# Fitting a nanobody to a Kiloniella helix-turn-helix protein

The starting design is a 124-residue nanobody set against a largely helical surface of its target, an antitoxin Xre-like helix-turn-helix domain-containing protein from Kiloniella.

Target: MQKLSRCLVVTKAVFRASDNLGLRQEEIARILGLSRMTISRMKKGESLLKEKSKEFELAVLLIQLCHSLDIITGGDDKVSASWIRNPNTTLNEVPLELMYKITGLLCVVNYLNSRRSHL

Starting design: QVQLQESGGGLVQAGGSLRLSCAASEHAFGLLGMGWFRQAPGKEREFVAAILTFDDSTYYADSVKGRFTISRDNAKRTQYLQMSSLKPEDTAVYYCAALTIRGLNDDPDEYYYWGQGTQVTVSS

Predicted starting complex, target first:
Amino acid sequence: MQKLSRCLVVTKAVFRASDNLGLRQEEIARILGLSRMTISRMKKGESLLKEKSKEFELAVLLIQLCHSLDIITGGDDKVSASWIRNPNTTLNEVPLELMYKITGLLCVVNYLNSRRSHL
Amino acid sequence: QVQLQESGGGLVQAGGSLRLSCAASEHAFGLLGMGWFRQAPGKEREFVAAILTFDDSTYYADSVKGRFTISRDNAKRTQYLQMSSLKPEDTAVYYCAALTIRGLNDDPDEYYYWGQGTQVTVSS
Repeated sequence: MQKLSRCLVVTKAVFRASDNLGLRQEEIARILGLSRMTISRMKKGESLLKEKSKEFELAVLLIQLCHSLDIITGGDDKVSASWIRNPNTTLNEVPLELMYKITGLLCVVNYLNSRRSHL
Repeated sequence: QVQLQESGGGLVQAGGSLRLSCAASEHAFGLLGMGWFRQAPGKEREFVAAILTFDDSTYYADSVKGRFTISRDNAKRTQYLQMSSLKPEDTAVYYCAALTIRGLNDDPDEYYYWGQGTQVTVSS
């Protein structure tokens, strides 16, 4: 019997989150630290993120980012996708540019969680 | 805080049907998925069914495939397990579970949030 696994759920969730944020495969690859070919294979269902890998941890952060932003924007994917591509004065950078670095990705997640908690 | 409350358990004759409900707090809704597990006396908790939030794909244990159907109602923040053709072997405490990734740890208890359970008893 096929069990529901963290690898299956997180792999599916990160691509849904990426679609909601309007990310291209090359951008997803840069955020997760994977090759574009690996991203393409995972999107086709030919492989899964490996549990305990750095890529899995980064995917979790990206999913959290999307979830927090969705709460803040009231579920408007166009607003969310626009937000990550435009300069943010508090972050002093374009969020997407921060998301390409581990420390930057965490900064964006923390920022959004802080904003979410004030709603 | 994720809070899950099961309802709908009870006593039913073999061959009968029962519908379990799981109401989720606002913080639980929007998680990666929801599901059901069950535990018979003296046995380990086993997977029954799950539904993923983002695409509504469903997964079932072989022992219940074709007899049980999982679904959810986003407006009511509730998931359902429709059980049909029940057998005495389905007797167990049924737990609602929510799949979450709040926090970045590998602790299984941090990965699933659990309800209190509802008893289902199937008499022969």

Numbering runs sequentially along each chain, not by an antibody scheme, and residues are the binder's unless marked as the target's.

In CDR2, F54 rests on target K12, A13 and R16, while D55, S57 and Y59 make polar contacts with that lysine. A50, Y59 and framework F47 cover target L4. L32 in CDR1 and L99 in CDR3 share target V9. Further along CDR3, I101, L104 and Y111 meet target I63, V60 and R6, respectively.

Every structure and outcome here is computed, not measured. Each mutant is compared with the parent, the best design so far.

## 1. P108S

Problem: P108 in CDR3 has no lasting contact with the target. Would P108S hurt how this binder sticks?

Solution: Yes, it's predicted to hurt, and the parent stays. The mutant has no reliable pose. Contacts don't explain the loss, though proline may help shape the loop.

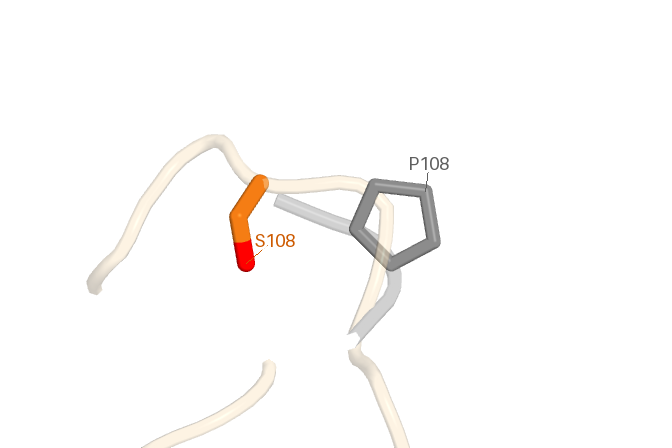
P108S, with the old side chain gray and the new one orange; target residues, blue in other close-ups, are too distant to appear. The close-ups each come from a single predicted structure, whose polar contacts are dashed; the description keeps to bonds found in a majority of the models.

## 2. F54R+D106R+Y111R

Problem: F54 lies against target K12, A13 and R16. In CDR3, D106 grazes target R6 and Y111 leans on it. Does F54R+D106R+Y111R help, hurt or change nothing?

Solution: It hurts predicted binding badly and is dropped. No dependable pose emerges. Three new arginines facing positively charged target residues suggest repulsion, but no single edit can be blamed.

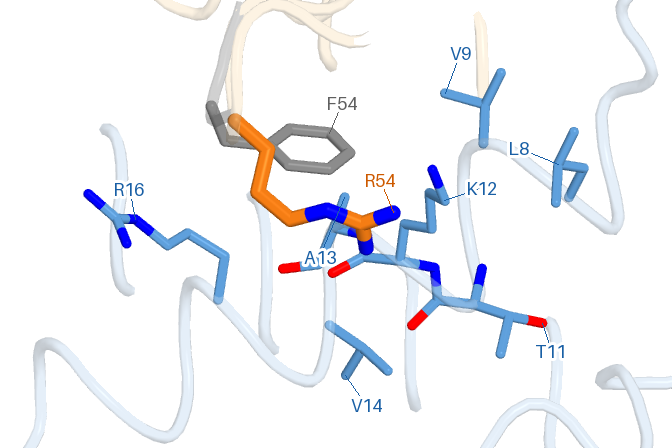
F54R beside target K12, A13 and R16.

## 3. D55W+I101N+D106N

Problem: D55 forms a salt bridge with target K12, I101 rests on target I63, and D106 brushes target R6. Is binding lower or higher after D55W+I101N+D106N?

Solution: Far lower, by prediction, so the parent stands. The mutant's placement is uncertain. Giving up a charge pair and a hydrophobic contact together is a plausible cause.

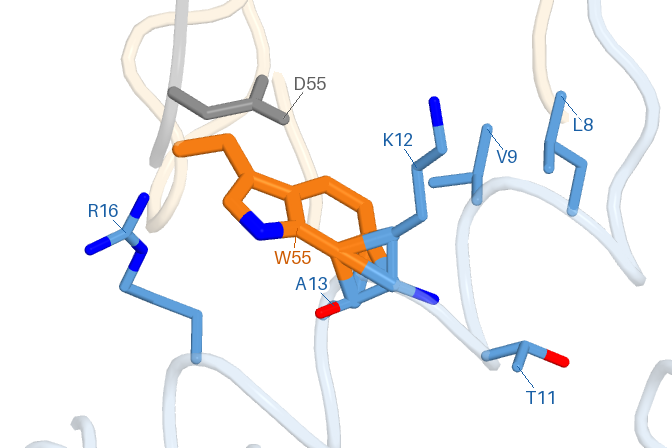
D55W near target V9, K12 and R16.

## 4. F29Y+L52I+N105Q

Problem: These positions touch only lightly: F29 in CDR1 at target H67, L52 in CDR2 at target L4, V9 and K12, and N105 in CDR3 at target R6. Would F29Y+L52I+N105Q be worth keeping?

Solution: No, modelled binding declines. Each edit is chemically modest, and without a trustworthy pose the cause stays open.

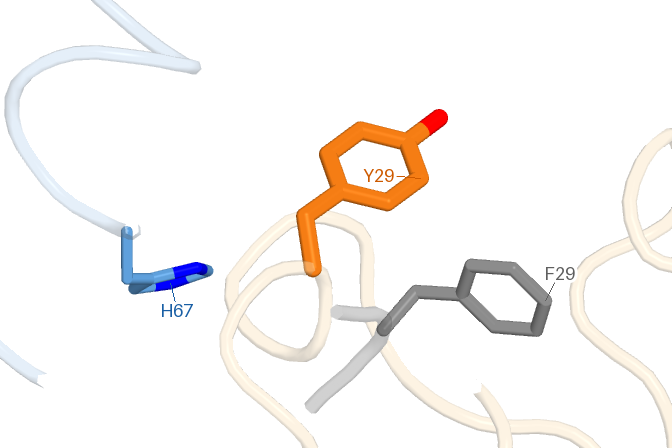
F29Y next to target H67.

## 5. N105Y

Problem: N105 only skims target R6. Would the aromatic ring of N105Y hurt binding?

Solution: Yes, it's predicted to hurt a great deal, and is discarded. The mutant finds no convincing pose. So faint a contact hardly explains the loss; perhaps the loop cannot accommodate a bulky ring.

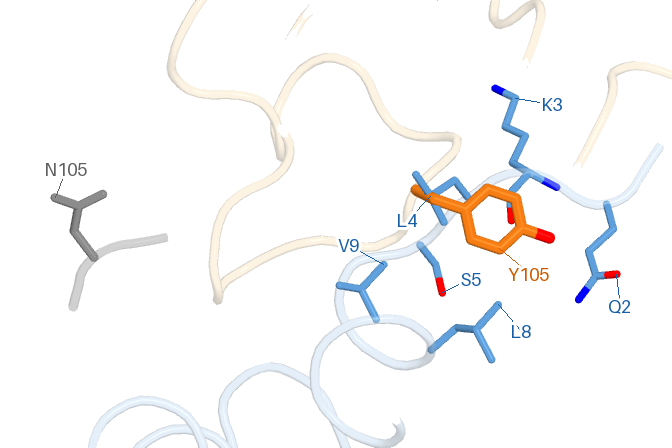
N105Y with target L4, S5, L8 and V9.

## 6. D106S

Problem: D106 sits at the fringe of target R6. How does D106S rate: helpful, harmful or neutral?

Solution: Neutral in the prediction, so the parent remains. S106 has no persistent target contact, which suggests that the aspartate's charge contributes little.

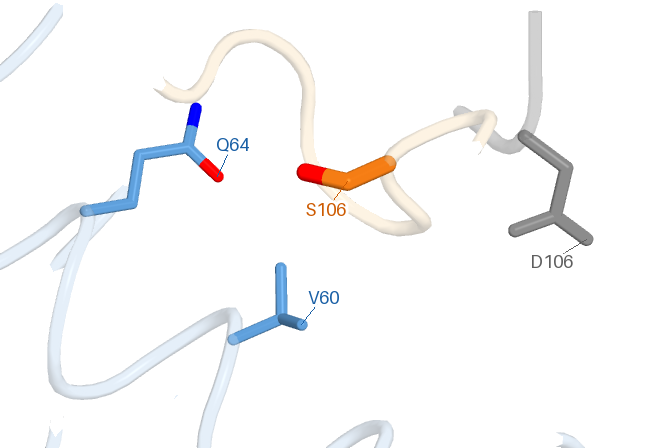
D106S with target V60 and Q64.

## 7. Y59I

Problem: Y59 in CDR2 covers target L4 and L8 and hydrogen-bonds to target K12. Does Y59I leave binding lower or higher?

Solution: Lower, as computed, and tyrosine stays. The mutant cannot be placed with confidence. Isoleucine is hydrophobic but lacks both the ring and the hydroxyl, and either loss could matter.

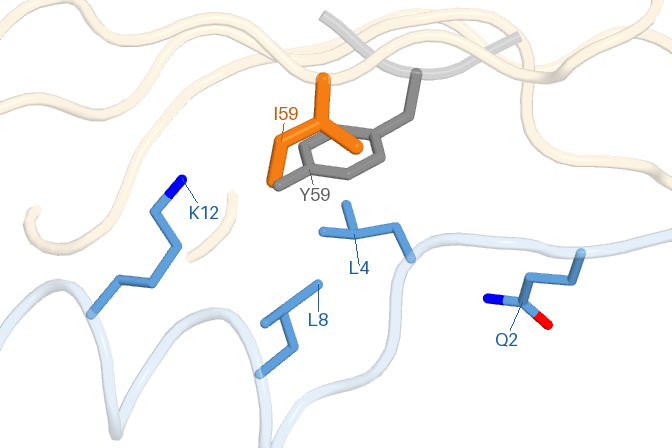
Y59I facing target L4, L8 and K12.

## 8. Y59F+G103A+Y111H

Problem: Y59 meets target L4, L8 and K12. In CDR3, G103 has no regular partner and Y111 lies against target R6. If adopted, would Y59F+G103A+Y111H earn its place?

Solution: Not especially; predicted binding barely changes, and the parent is retained. F59 keeps both leucine contacts without the hydrogen bond, while A103 and H111 graze target R6. Set beside Y59I, this suggests the ring matters more than the hydroxyl, although the companion edits blur the comparison.

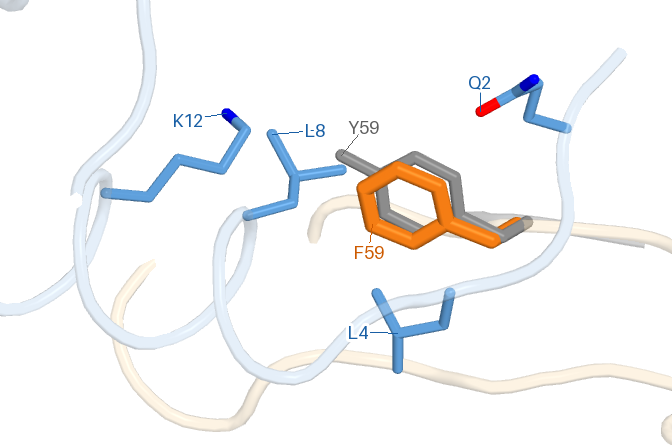
Y59F facing target L4, L8 and K12.

## 9. G30S+L52H+D55W

Problem: G30 in CDR1 brushes target H67, L52 lightly touches target L4, V9 and K12, and D55 pairs with that lysine. Would G30S+L52H+D55W weaken the binder's hold?

Solution: Yes, a severe loss is predicted, and none of it is kept. No clear pose results. Both mutants carrying D55W fare badly, which points toward the salt bridge without isolating it.

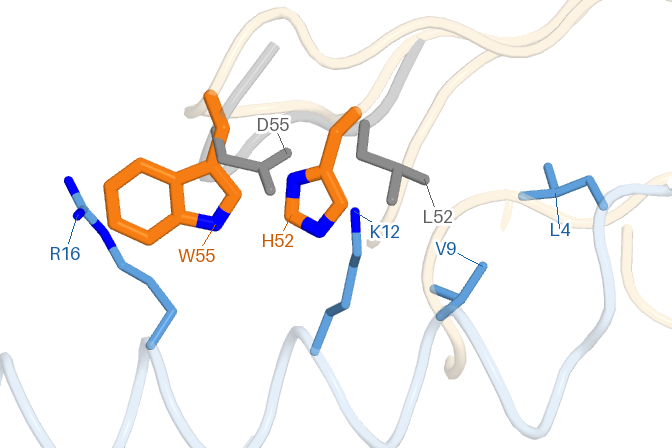
D55W and L52H near target L4, V9, K12 and R16.

## 10. D106P

Problem: D106 makes glancing contact with target R6. Is D106P, which restricts the backbone, a help, a harm or neutral?

Solution: Neutral, as modelled, and the parent is unchanged. P106 makes a backbone hydrogen bond to target R6 with no evident benefit. With serine also tolerated, this side chain seems to matter little.

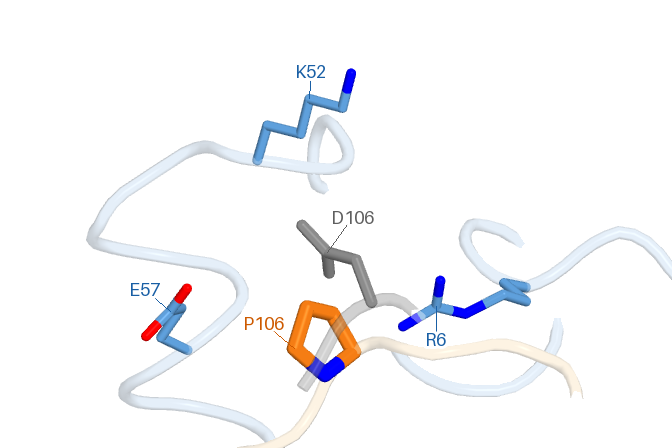
D106P with target R6, K52 and E57.

## 11. N105Q+P108S+Y111F

Problem: In CDR3, N105 grazes target R6, Y111 rests on it, and P108 has no stable contact. Is binding lower or higher after N105Q+P108S+Y111F?

Solution: Far higher, by prediction, and this mutant becomes the parent. Q105 lies on target V60 and hydrogen-bonds to target Q64. S108 brushes target R6, F111 has no consistent contact, and G30 gains a backbone hydrogen bond to target H67.

Glutamine's extra reach is a tempting explanation. Yet N105Q belongs to a losing mutant earlier, and P108S loses alone, so the gain may depend on the combination.

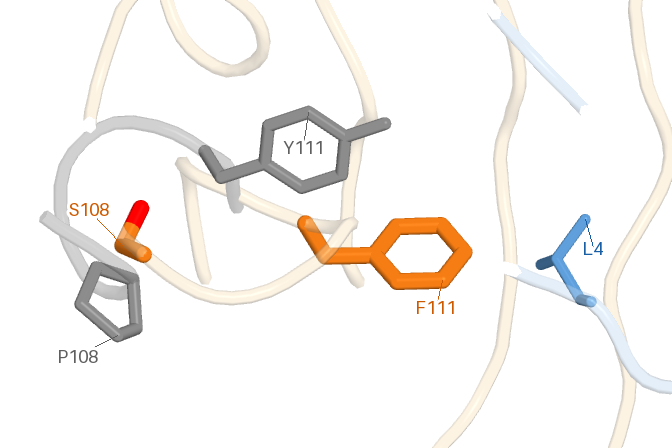
Y111F and P108S with target L4.

## 12. L52N+D55K+F111L

Problem: In this parent, L52 presses on target L4 and K12, D55 bridges to that lysine, and F111 lacks a steady partner. Would L52N+D55K+F111L be worth adopting?

Solution: No, computed binding falls steeply, and the pose becomes uncertain. D55K puts a positive charge beside target K12, while L52N makes a hydrophobic contact polar. Either or both could be responsible.

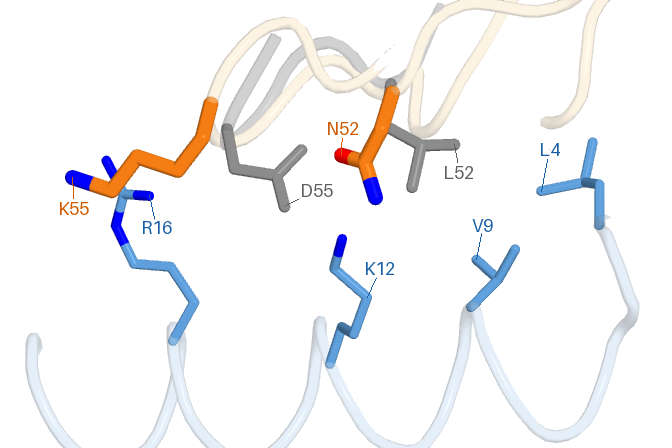
D55K and L52N near target L4, V9, K12 and R16.

## 13. G30T

Problem: The backbone of G30 hydrogen-bonds to target H67. Would adding a side chain through G30T hurt?

Solution: Yes, binding is expected to suffer, so glycine stays. T30 only grazes target H67, and Q105 loses its hydrogen bond to target Q64, although L32 and F47 gain contacts with target V9 and L4. The branched side chain may shift how the binder sits.

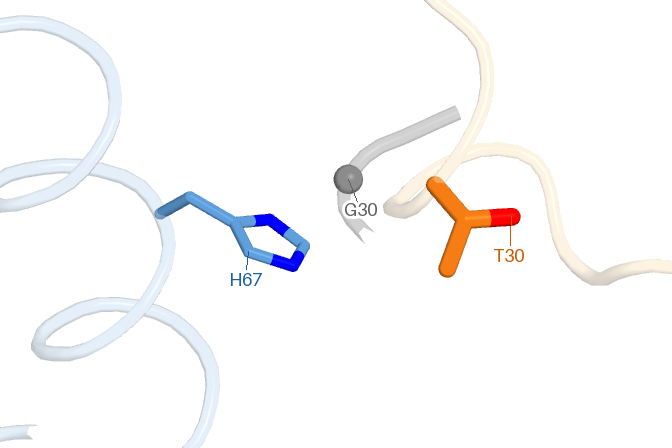
G30T beside target H67.

## 14. L104V

Problem: L104 in CDR3 nestles against target V10, and its backbone hydrogen-bonds to target R6. Rate L104V: helps, hurts or neutral?

Solution: It hurts predicted binding heavily, and leucine is kept. V104 merely skims target V60 and L61. G30 and I101 lose their hold on target H67, and L99 leaves target V9. New contacts from L31, L32 and I101 do not compensate. Leucine's reach probably seats the loop, so that removing one carbon disturbs distant contacts.

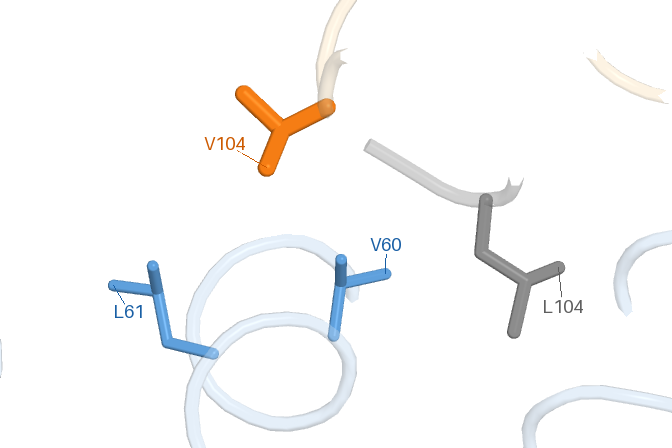
L104V with target V60 and L61.

## 15. G30W+I101L+E110Q

Problem: G30 bonds to target H67, I101 spans target I63, Q64 and H67, and E110 in CDR3 brushes target R6. Does G30W+I101L+E110Q raise or lower binding?

Solution: It lowers modelled binding, so the parent holds. W30 lies against target H67 without the backbone bond, L101 keeps only that histidine, and Q110 has no lasting contact. The lost bond and narrower packing may both contribute.

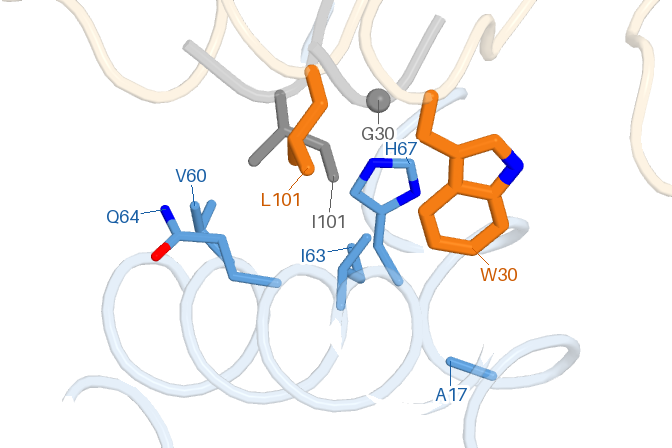
I101L and G30W near target I63, Q64 and H67.

## 16. L99I

Problem: L99 in CDR3 sits against target V9. Would L99I, which moves the side chain's branch toward the backbone, be worth keeping?

Solution: Yes, predicted binding improves, making this the parent. I99 still meets target V9, while F29 gains packing against target H67 and I71. Since the new contacts arise in CDR1, isoleucine may act indirectly, by adjusting how the loops settle.

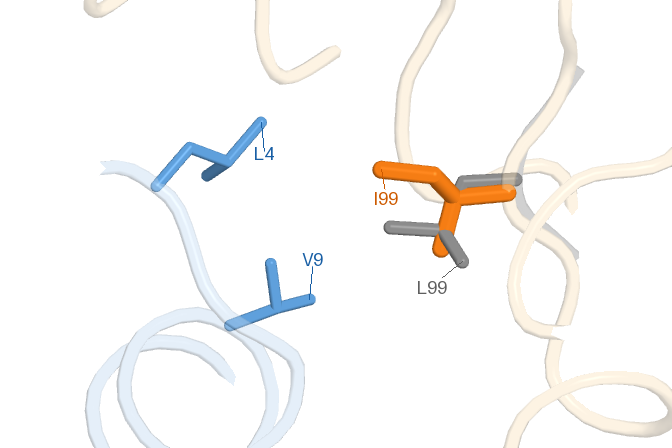
L99I beside target L4 and V9.

## 17. Q105F

Problem: Q105 rests on target V60 and hydrogen-bonds to target Q64. Would Q105F hurt how the binder sticks?

Solution: Yes, it's predicted to hurt, and glutamine remains. F105 contacts target V60, L61 and Q64 but loses the hydrogen bond, and F29 parts from target R116. As with tyrosine earlier, a ring seems to suit this position less than an amide.

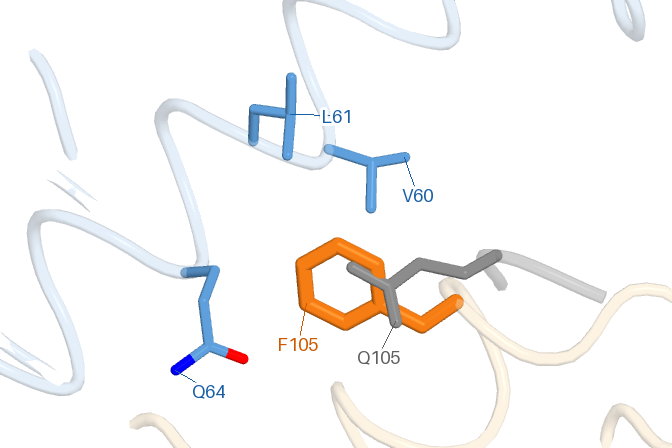
Q105F against target V60, L61 and Q64.

## 18. G30Q+L52V+I101N

Problem: G30 bonds to target H67, L52 leans on target K12, and I101 covers target I63, Q64 and H67. Does G30Q+L52V+I101N help, hurt or make no difference?

Solution: It hurts computed binding greatly and is set aside. No credible pose emerges. Replacing glycine, shortening leucine and making position 101 polar could each cost something, but their shares cannot be separated.

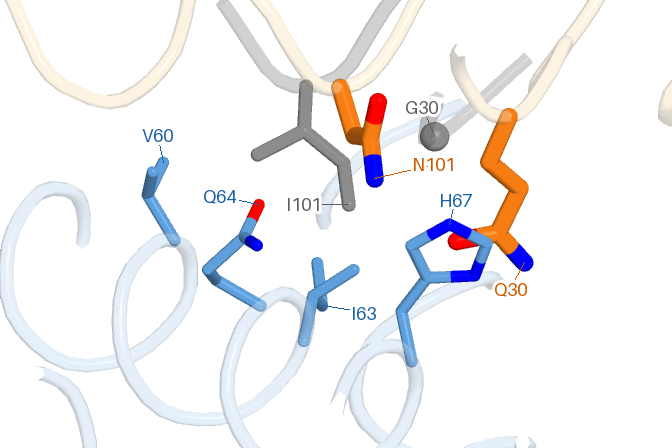
I101N and G30Q near target V60, I63, Q64 and H67.

## What this target wants

The best design is mutant 16, which carries N105Q+P108S+Y111F and L99I. It has a confidently modelled interface and is predicted to bind far better than the start.

Final design: QVQLQESGGGLVQAGGSLRLSCAASEHAFGLLGMGWFRQAPGKEREFVAAILTFDDSTYYADSVKGRFTISRDNAKRTQYLQMSSLKPEDTAVYYCAAITIRGLQDDSDEFYYWGQGTQVTVSS

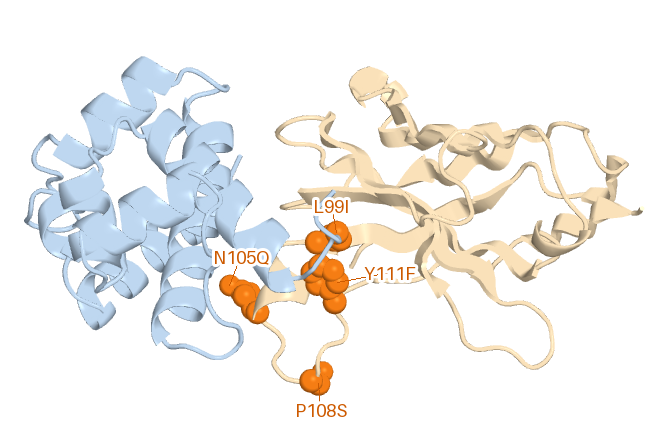
The final complex, with the target pale blue, the binder pale orange and side chains that differ from the start as orange spheres.

In CDR3, the predictions favor closely fitted hydrophobic side chains: I99 on target V9, I101 across target I63, Q64 and H67, and a full-length L104 against target R6, V10 and V60. Q105 supplies an amide for target Q64. The backbones of G103, L104 and D106 hold target R6, and in this final model F111 packs against target S5, R6 and V9.

In CDR1, they favor glycine at 30, bonded to target H67, beside an F29 that meets target H67, I71 and R116. In CDR2, they favor a ring at 59 over target L4 and L8. They also favor keeping hydrophobic L52 and F54 and acidic D55 around target K12, though that evidence comes only from combined edits.

The predictions argue against shortening 104, adding bulk at 30 or putting a ring at 105. Less directly, they argue against a polar residue at 101 and against positive charges facing target R6, K12 and R16.